User: The target is a putative NUDIX hydrolase from Nitrososphaeria: MISEKEFIELVLEKSNSLEYFKNIDLTAKGEFKSEQSSVLVIIHFNHEYNPTVIFTKRSSNLRNHAGEISFPGGRVSNQDSSIIETAIRETYEEIGLSIQKEKIFGSLAPTNTYTTKILIYPFIVILGKISFPLEPNEEVEQVIEIPLEILRDSMTIDEDHSSRENKMFKFNVDGYLIWGATARILKNLLDMIYAH

The starting design is an 89-residue minibinder: MDEVIRRYQELIKELEKLVKETKDEDLRIFLKKFIKFIRVLIKRYPFLLRKFPGDEEMLEKIRRKGLKLASEIAEFIEKLKKAVKEKNQ

Predicted starting complex, target first:
Amino acid sequence: MISEKEFIELVLEKSNSLEYFKNIDLTAKGEFKSEQSSVLVIIHFNHEYNPTVIFTKRSSNLRNHAGEISFPGGRVSNQDSSIIETAIRETYEEIGLSIQKEKIFGSLAPTNTYTTKILIYPFIVILGKISFPLEPNEEVEQVIEIPLEILRDSMTIDEDHSSRENKMFKFNVDGYLIWGATARILKNLLDMIYAH
Amino acid sequence: MDEVIRRYQELIKELEKLVKETKDEDLRIFLKKFIKFIRVLIKRYPFLLRKFPGDEEMLEKIRRKGLKLASEIAEFIEKLKKAVKEKNQ
Repeated sequence: MISEKEFIELVLEKSNSLEYFKNIDLTAKGEFKSEQSSVLVIIHFNHEYNPTVIFTKRSSNLRNHAGEISFPGGRVSNQDSSIIETAIRETYEEIGLSIQKEKIFGSLAPTNTYTTKILIYPFIVILGKISFPLEPNEEVEQVIEIPLEILRDSMTIDEDHSSRENKMFKFNVDGYLIWGATARILKNLLDMIYAH
Repeated sequence: MDEVIRRYQELIKELEKLVKETKDEDLRIFLKKFIKFIRVLIKRYPFLLRKFPGDEEMLEKIRRKGLKLASEIAEFIEKLKKAVKEKNQ
């Protein structure tokens, strides 16, 4: 069992705060061709010793990735002053949750999909109790909250999307399927917290 | 003033000099975003200290981690100095 304070300590010890900036090629223009996205990996402690992760289920009405489960977040917009601001803005728009930058305690390795050049930057947010209901917008069908232990215990190999050199994972919880880039980010989070 | 905060403020001053020196607009935009990131670290540090009141072992870990990150940023700034020089040629 792990408390909010112990969880913060683990994240501070194990995450790479400079990952985004180190990955930019300062001498070449290649990085400017990739679309960039950021997400908030939000863990809250509404119950002590029960870290719980927030996901969104995309609306069935969307052109792309309809019905997919992902972390709150989205693509960089011209109005964003930083990649962190993108994740904060998109999270507020999608589920009505306002995140202060000071609650971002770390990051996970950037992740892309195999078929696109979109690079996703995940930032770890640790919250205590959330005292008001989350409000999905028209792009979000549902806000999904799953205890981290349940996610850990649900992990299996995604045989349909794996190769010998590139093992992929999936998570099946209560009829929700988490796969693709979201599952890779979640695997990295679980490794940070549980694997040693 | 706390030593961790002082170190981050010194790093911002170095980056502000690079913002003025660079002729490359893409690099200038990157440098400005990096400064904003360091300002978030300055705001986050006292918040972290308040999460562990009276826990002297944890407070020392937070201080040490903050100084280590400042050193990593300083090393990265040396790479940024080279990039400014190269792009200005």

Where does it sit?

Expert: All structures and binding changes here are computed predictions, not experimental observations. The binder's second and third helices cover a hydrophobic stretch of the target that includes Ile8, Leu12, Phe105, Leu18 and Phe21. The target's Glu4 and Glu9 provide salt bridges toward one end. Each round edits the best design so far, the incumbent.

User: What happens with binder Val40 to Leu together with Ile73 to Met?

Expert: The predicted effect is negative. Val40, in helix 2, rests against target Lys101, and Ile73, in helix 3, against target Leu18. With the longer side chains, no reliable pose emerges, and neither edit can be blamed alone.

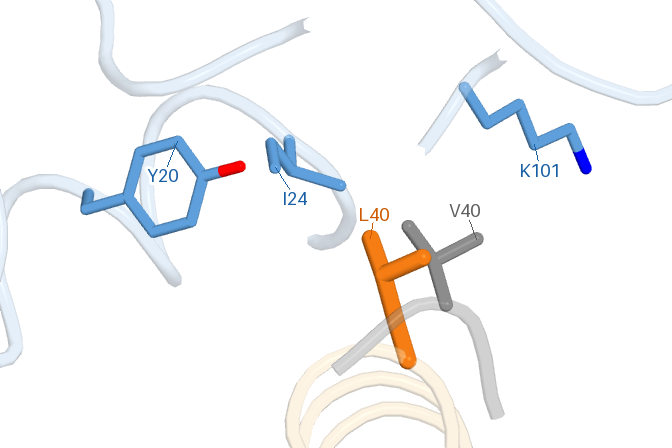
Val40 to Leu, with the old side chain gray, the new one orange, and target Tyr20, Ile24 and Lys101 blue. Only one of the repeated predictions is pictured each time, with dashes for its possible hydrogen bonds; only those that persist from model to model count as bonds in the text.

User: And Lys51 to Ala, in helix 2?

Expert: It is predicted to weaken binding. Lys51 forms a salt bridge with target Glu4 and lies against Ile8. Alanine has neither the charge nor the reach, which may be why the binder's placement becomes uncertain.

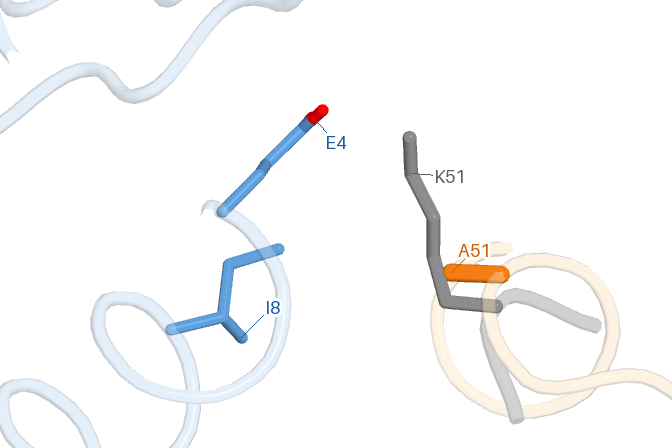
Lys51 to Ala, with target Glu4 and Ile8.

User: What about Leu48 to Asp, a turn earlier?

Expert: This is predicted to impair binding severely. Leu48 nestles against target Leu12 and Phe105, and the variant has no dependable pose. Burying a carboxylate against those nonpolar side chains is probably costly.

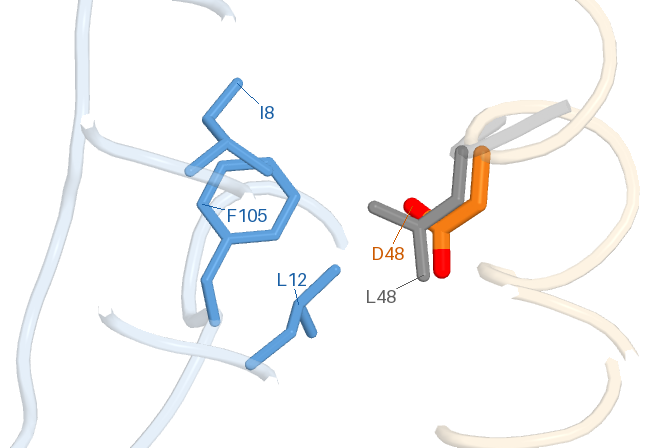
Leu48 to Asp, laid onto the earlier pose, with target Ile8, Leu12 and Phe105.

User: How does Phe34 to Val fare?

Expert: Its predicted effect is negative. From helix 2, the ring spans target Leu18 and Phe21, whereas valine reaches only Phe21. Binder Phe37 also trades Leu18 for target Ile84, so poorer coverage of Leu18 is a plausible cause.

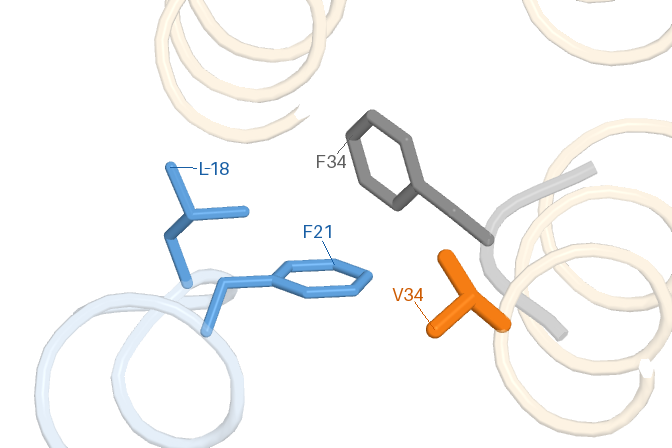
Phe34 to Val, with target Leu18 and Phe21.

User: What does Leu48 to Ser do?

Expert: It is predicted to weaken binding greatly, and again the binder cannot be placed with confidence. Serine is uncharged, so aspartate's charge is unlikely to be the whole story. Both edits remove the hydrophobic bulk that meets target Leu12 and Phe105.

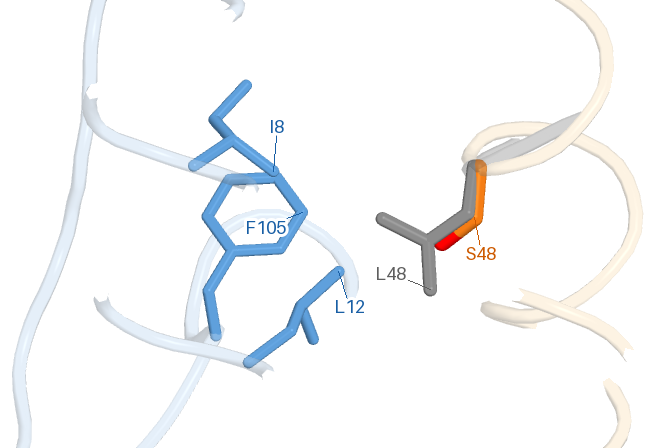
Leu48 to Ser, laid onto the earlier pose, with target Ile8, Leu12 and Phe105.

User: And Phe30 to Gln, early in helix 2?

Expert: The edit is predicted to impair binding. Phenylalanine sits against target Phe21, Ile24 and Leu26, while glutamine only grazes Ile24 and Gln36. A flexible polar amide seems a poor match for this greasy patch.

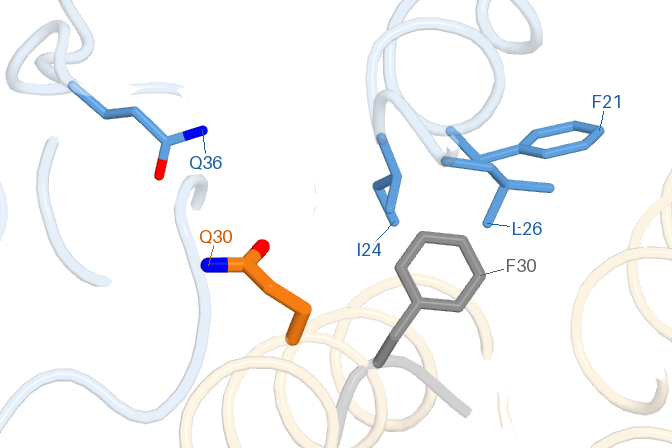
Phe30 to Gln, with target Phe21, Ile24, Leu26 and Gln36.

User: What about Phe30 to Tyr?

Expert: This is predicted to improve binding, and the variant becomes the incumbent. Tyrosine keeps the ring's contacts with target Phe21, Ile24 and Leu26, adds Phe32, and hydrogen-bonds to the backbone of Phe21. Its hydroxyl appears to supply a polar anchor without sacrificing packing.

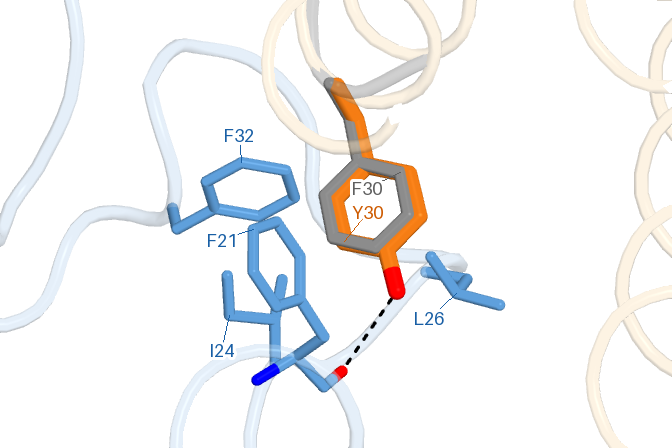
Phe30 to Tyr, with target Phe21, Ile24, Leu26 and Phe32.

User: How does the round with Tyr30 to Met go?

Expert: The predicted effect is strongly negative. Methionine gives up the hydrogen bond and the patch around target Phe21, touching Asp25 instead. Taken with the glutamine result, this suggests that the position needs an aromatic ring, beyond mere hydrophobicity.

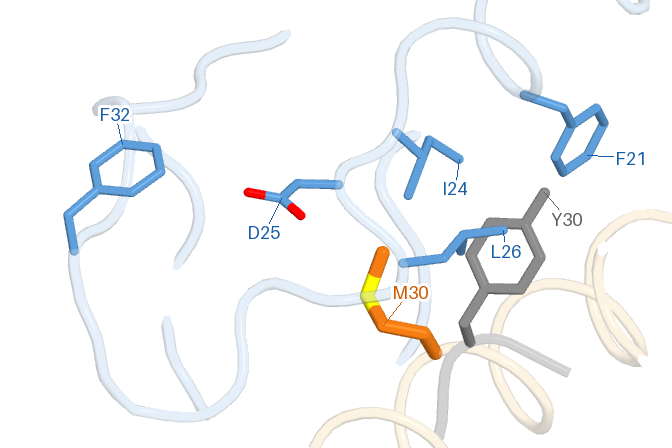
Tyr30 to Met, with target Phe21, Ile24, Asp25, Leu26 and Phe32.

User: And Glu72 to Lys, in helix 3?

Expert: It is predicted to weaken binding sharply. Glu72 only brushes target Leu18, yet the variant lacks a trustworthy pose. The charge reversal may matter, but the contacts do not explain the result.

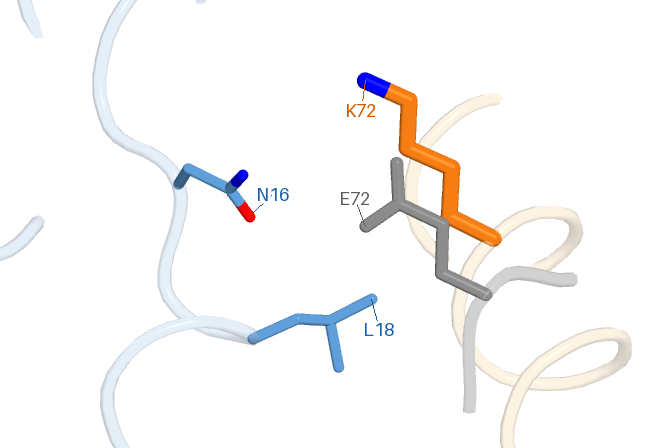
Glu72 to Lys, with target Asn16 and Leu18.

User: What about Phe34 to Val combined with Arg44 to Tyr?

Expert: Together they are predicted to impair binding heavily, leaving no convincing pose. In the incumbent, Arg44 in helix 2 lies against target Glu102 and Phe105 and hydrogen-bonds to the latter's backbone, which a rigid ring may be unable to copy. The valine edit is already unfavorable in an earlier round, so tyrosine's share is unclear.

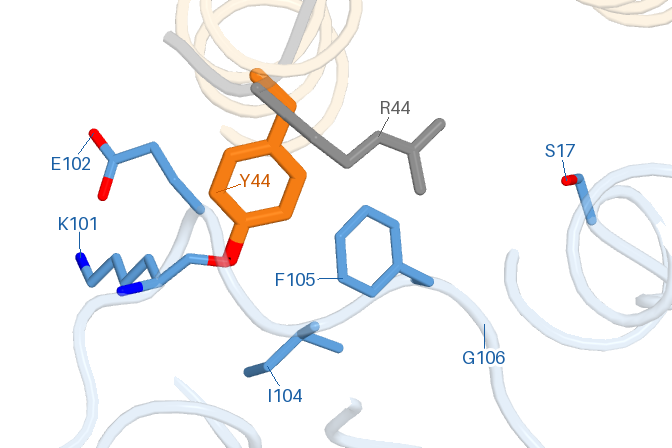
Arg44 to Tyr, with target residues including Glu102, Ile104 and Phe105.

User: What comes of Phe47 to Val with Lys87 to Glu?

Expert: The pair has a negative predicted effect. In helix 2, valine keeps target Lys103 and Phe105 but loses Glu102. At the end of helix 3, glutamate gives up lysine's packing and backbone hydrogen bond with target Thr27. Binder Tyr30 also loses its hydrogen bond, and the cost cannot be divided between the edits.

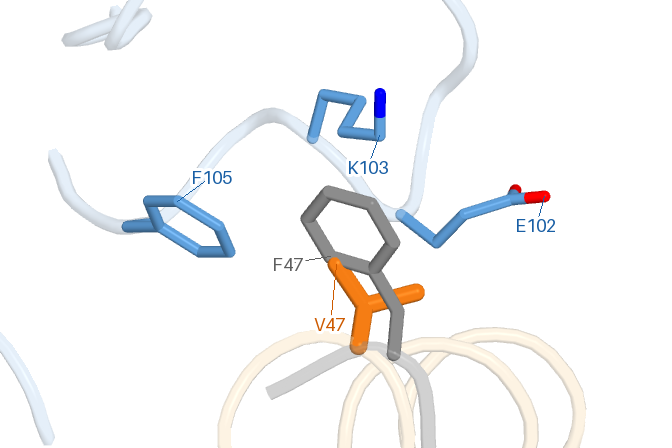
Phe47 to Val, with target Glu102, Lys103 and Phe105.

User: And Lys33 to Asp, in helix 2?

Expert: It is predicted to strengthen binding, so Asp33 joins Tyr30 in the incumbent. Lysine merely skims target Phe21 and Ser81, whereas aspartate hydrogen-bonds to Tyr20 and settles against Phe21 and Ser82. A short hydrogen-bond acceptor seems to suit this partly polar edge.

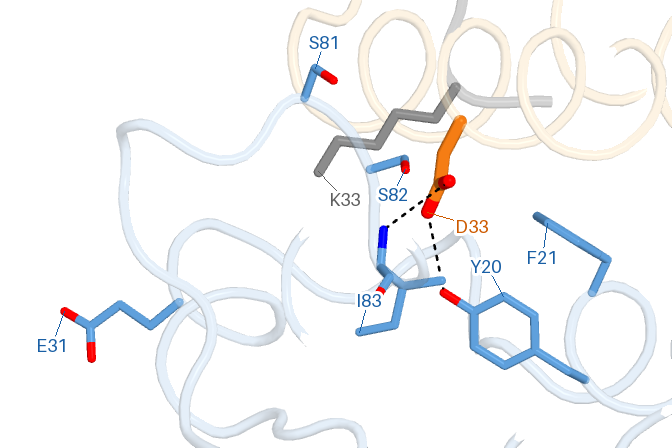
Lys33 to Asp, with target residues including Tyr20, Phe21, Ser81 and Ser82.

User: What does Lys65 to Leu do?

Expert: The predicted effect is positive, and the edit is carried forward. In the incumbent, this helix 3 lysine has only glancing contact with target Leu12 and Glu13. Leucine packs against Leu12, and binder Lys61 gains a salt bridge with target Glu13. Both the hydrophobic match and the new charge pair may contribute.

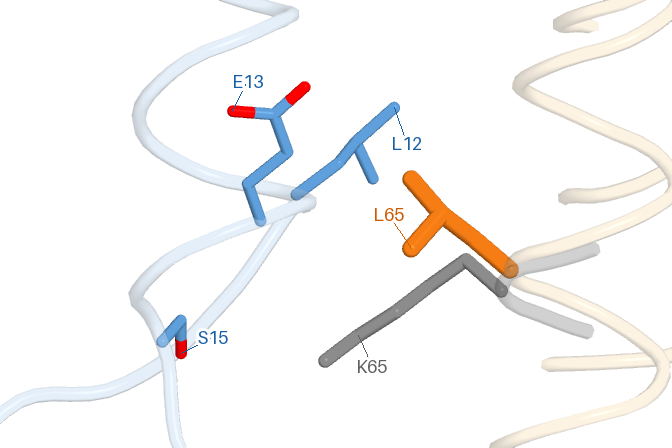
Lys65 to Leu, with target Leu12, Glu13 and Ser15.

User: How about Leu41 to Asn, in helix 2?

Expert: That is predicted to impair binding. Neither side chain touches the target consistently, so direct contacts offer no explanation. Asparagine is polar and less suited to helices than leucine, and might unsettle the binder's own fold.

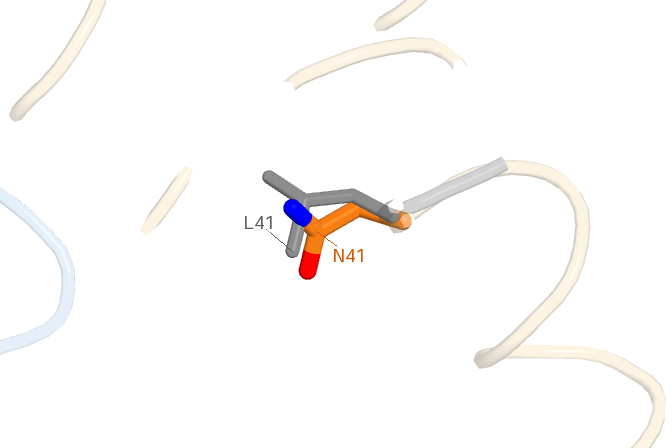
Leu41 to Asn, with no target residue close enough to draw.

User: And Arg44 to Ile?

Expert: Its predicted effect is large and negative. Isoleucine touches target Ile104 but loses arginine's packing with Glu102 and Phe105, along with the backbone hydrogen bond. Binder Asp33 also loses its bond to target Tyr20. Arginine's reach and hydrogen-bond donors probably help hold helix 2 in position.

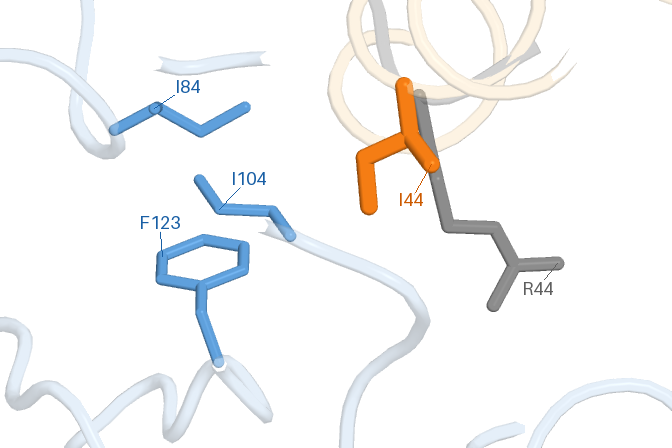
Arg44 to Ile, with the old binder laid onto the new pose beside target Ile84, Ile104 and Phe123.

User: What happens in the round with Lys36 to Tyr and Phe37 to Ser?

Expert: These helix 2 edits are predicted to improve binding, and both enter the incumbent. Lys36 touches target Ser81 and bonds to its backbone. Tyrosine instead spreads across target Ser82, Ile84, Glu85 and Lys101, hydrogen-bonding to Glu85 and Lys101. Ser37 surrenders phenylalanine's packing with target Ser17, Leu18 and Phe21, and only grazes Phe21 and Ile84. Tyrosine's contacts might outweigh that loss, or serine might make room for it, but neither edit is tested alone.

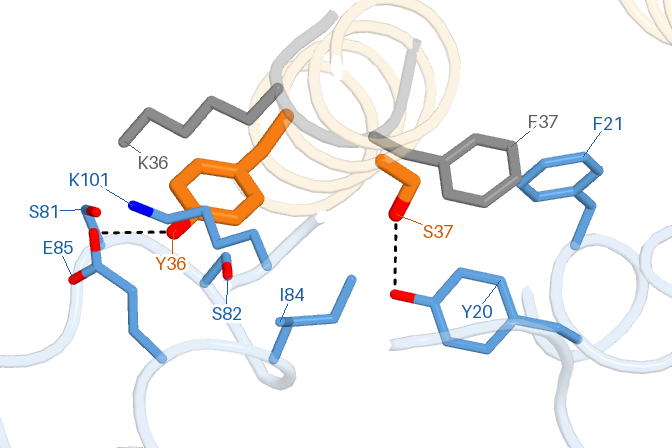
Lys36 to Tyr and Phe37 to Ser, with target residues including Phe21, Ser82, Ile84, Glu85 and Lys101.

User: What about Asp33 to Ser?

Expert: It is predicted to weaken binding. In the current incumbent, Asp33 rests against target Ser82, and its hydrogen bond now goes to the backbone of Ile83. Serine makes only faint contact with Ser81, Ser82 and Ile83, perhaps because it is shorter and uncharged.

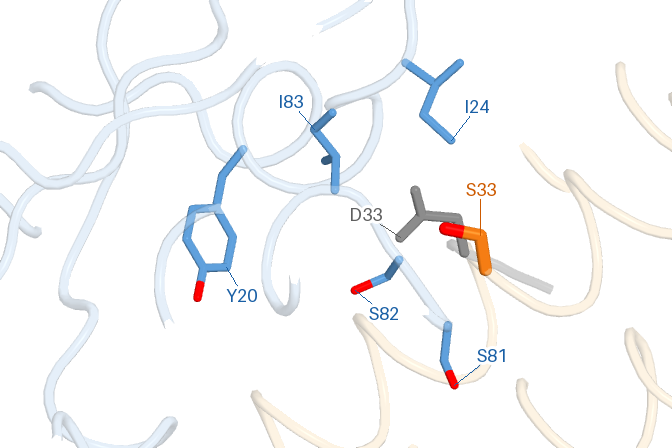
Asp33 to Ser, with target Tyr20, Ile24, Ser81, Ser82 and Ile83.

User: And Phe52 to Glu, in the loop after helix 2?

Expert: The predicted effect is strongly negative. Phe52 lies against target Lys5 and Ile8, and with glutamate there is no well-defined pose. Although a carboxylate could in principle pair with Lys5, the ring's nonpolar surface seems to matter more.

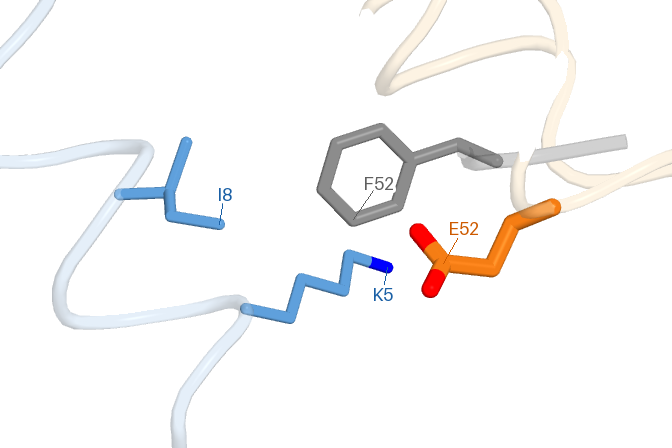
Phe52 to Glu, laid onto the earlier pose, with target Lys5 and Ile8.

User: Which design is best overall?

Expert: It carries Phe30 to Tyr, Lys33 to Asp, Lys36 to Tyr, Phe37 to Ser and Lys65 to Leu: MDEVIRRYQELIKELEKLVKETKDEDLRIYLKDFIYSIRVLIKRYPFLLRKFPGDEEMLEKIRRLGLKLASEIAEFIEKLKKAVKEKNQ

It is predicted to bind far better than the starting design, and its interface is modelled with confidence.

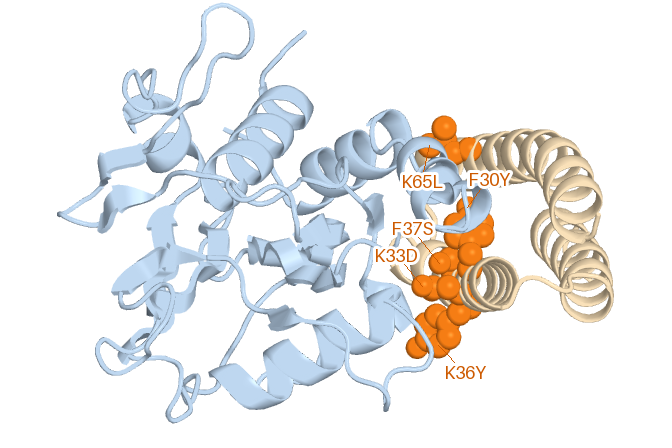
The final complex, with the target pale blue, the binder pale orange and the changed side chains as orange spheres.

User: So what does this target want from a binder?

Expert: The predictions favor hydrophobic cover for the target's Ile8, Leu12 and Phe105, supplied by binder Phe47, Leu48, Phe52 and Leu65. Around target Phe21, they favor aromatic rings at binder positions 30 and 34, with tyrosine at 30 adding a backbone hydrogen bond.

They also favor polar side chains that reach a specific partner: binder Arg44 and Asp33 for the target backbone at Phe105 and Ile83, and binder Lys51 for target Glu4. Binder Lys61 pairs with target Glu9 and Glu13, though it is never varied. Binder Tyr36, which engages target Glu85 and Lys101, has support only in combination with Ser37.

The predictions argue most strongly against polar replacements for binder Leu48 or Phe52, losing Arg44, and methionine at 30. They also disfavor shrinking Phe34, Asp33 or Lys51. Asparagine at 41 and especially lysine at 72 are best avoided too, a reminder that a position with little target contact is not necessarily free to change.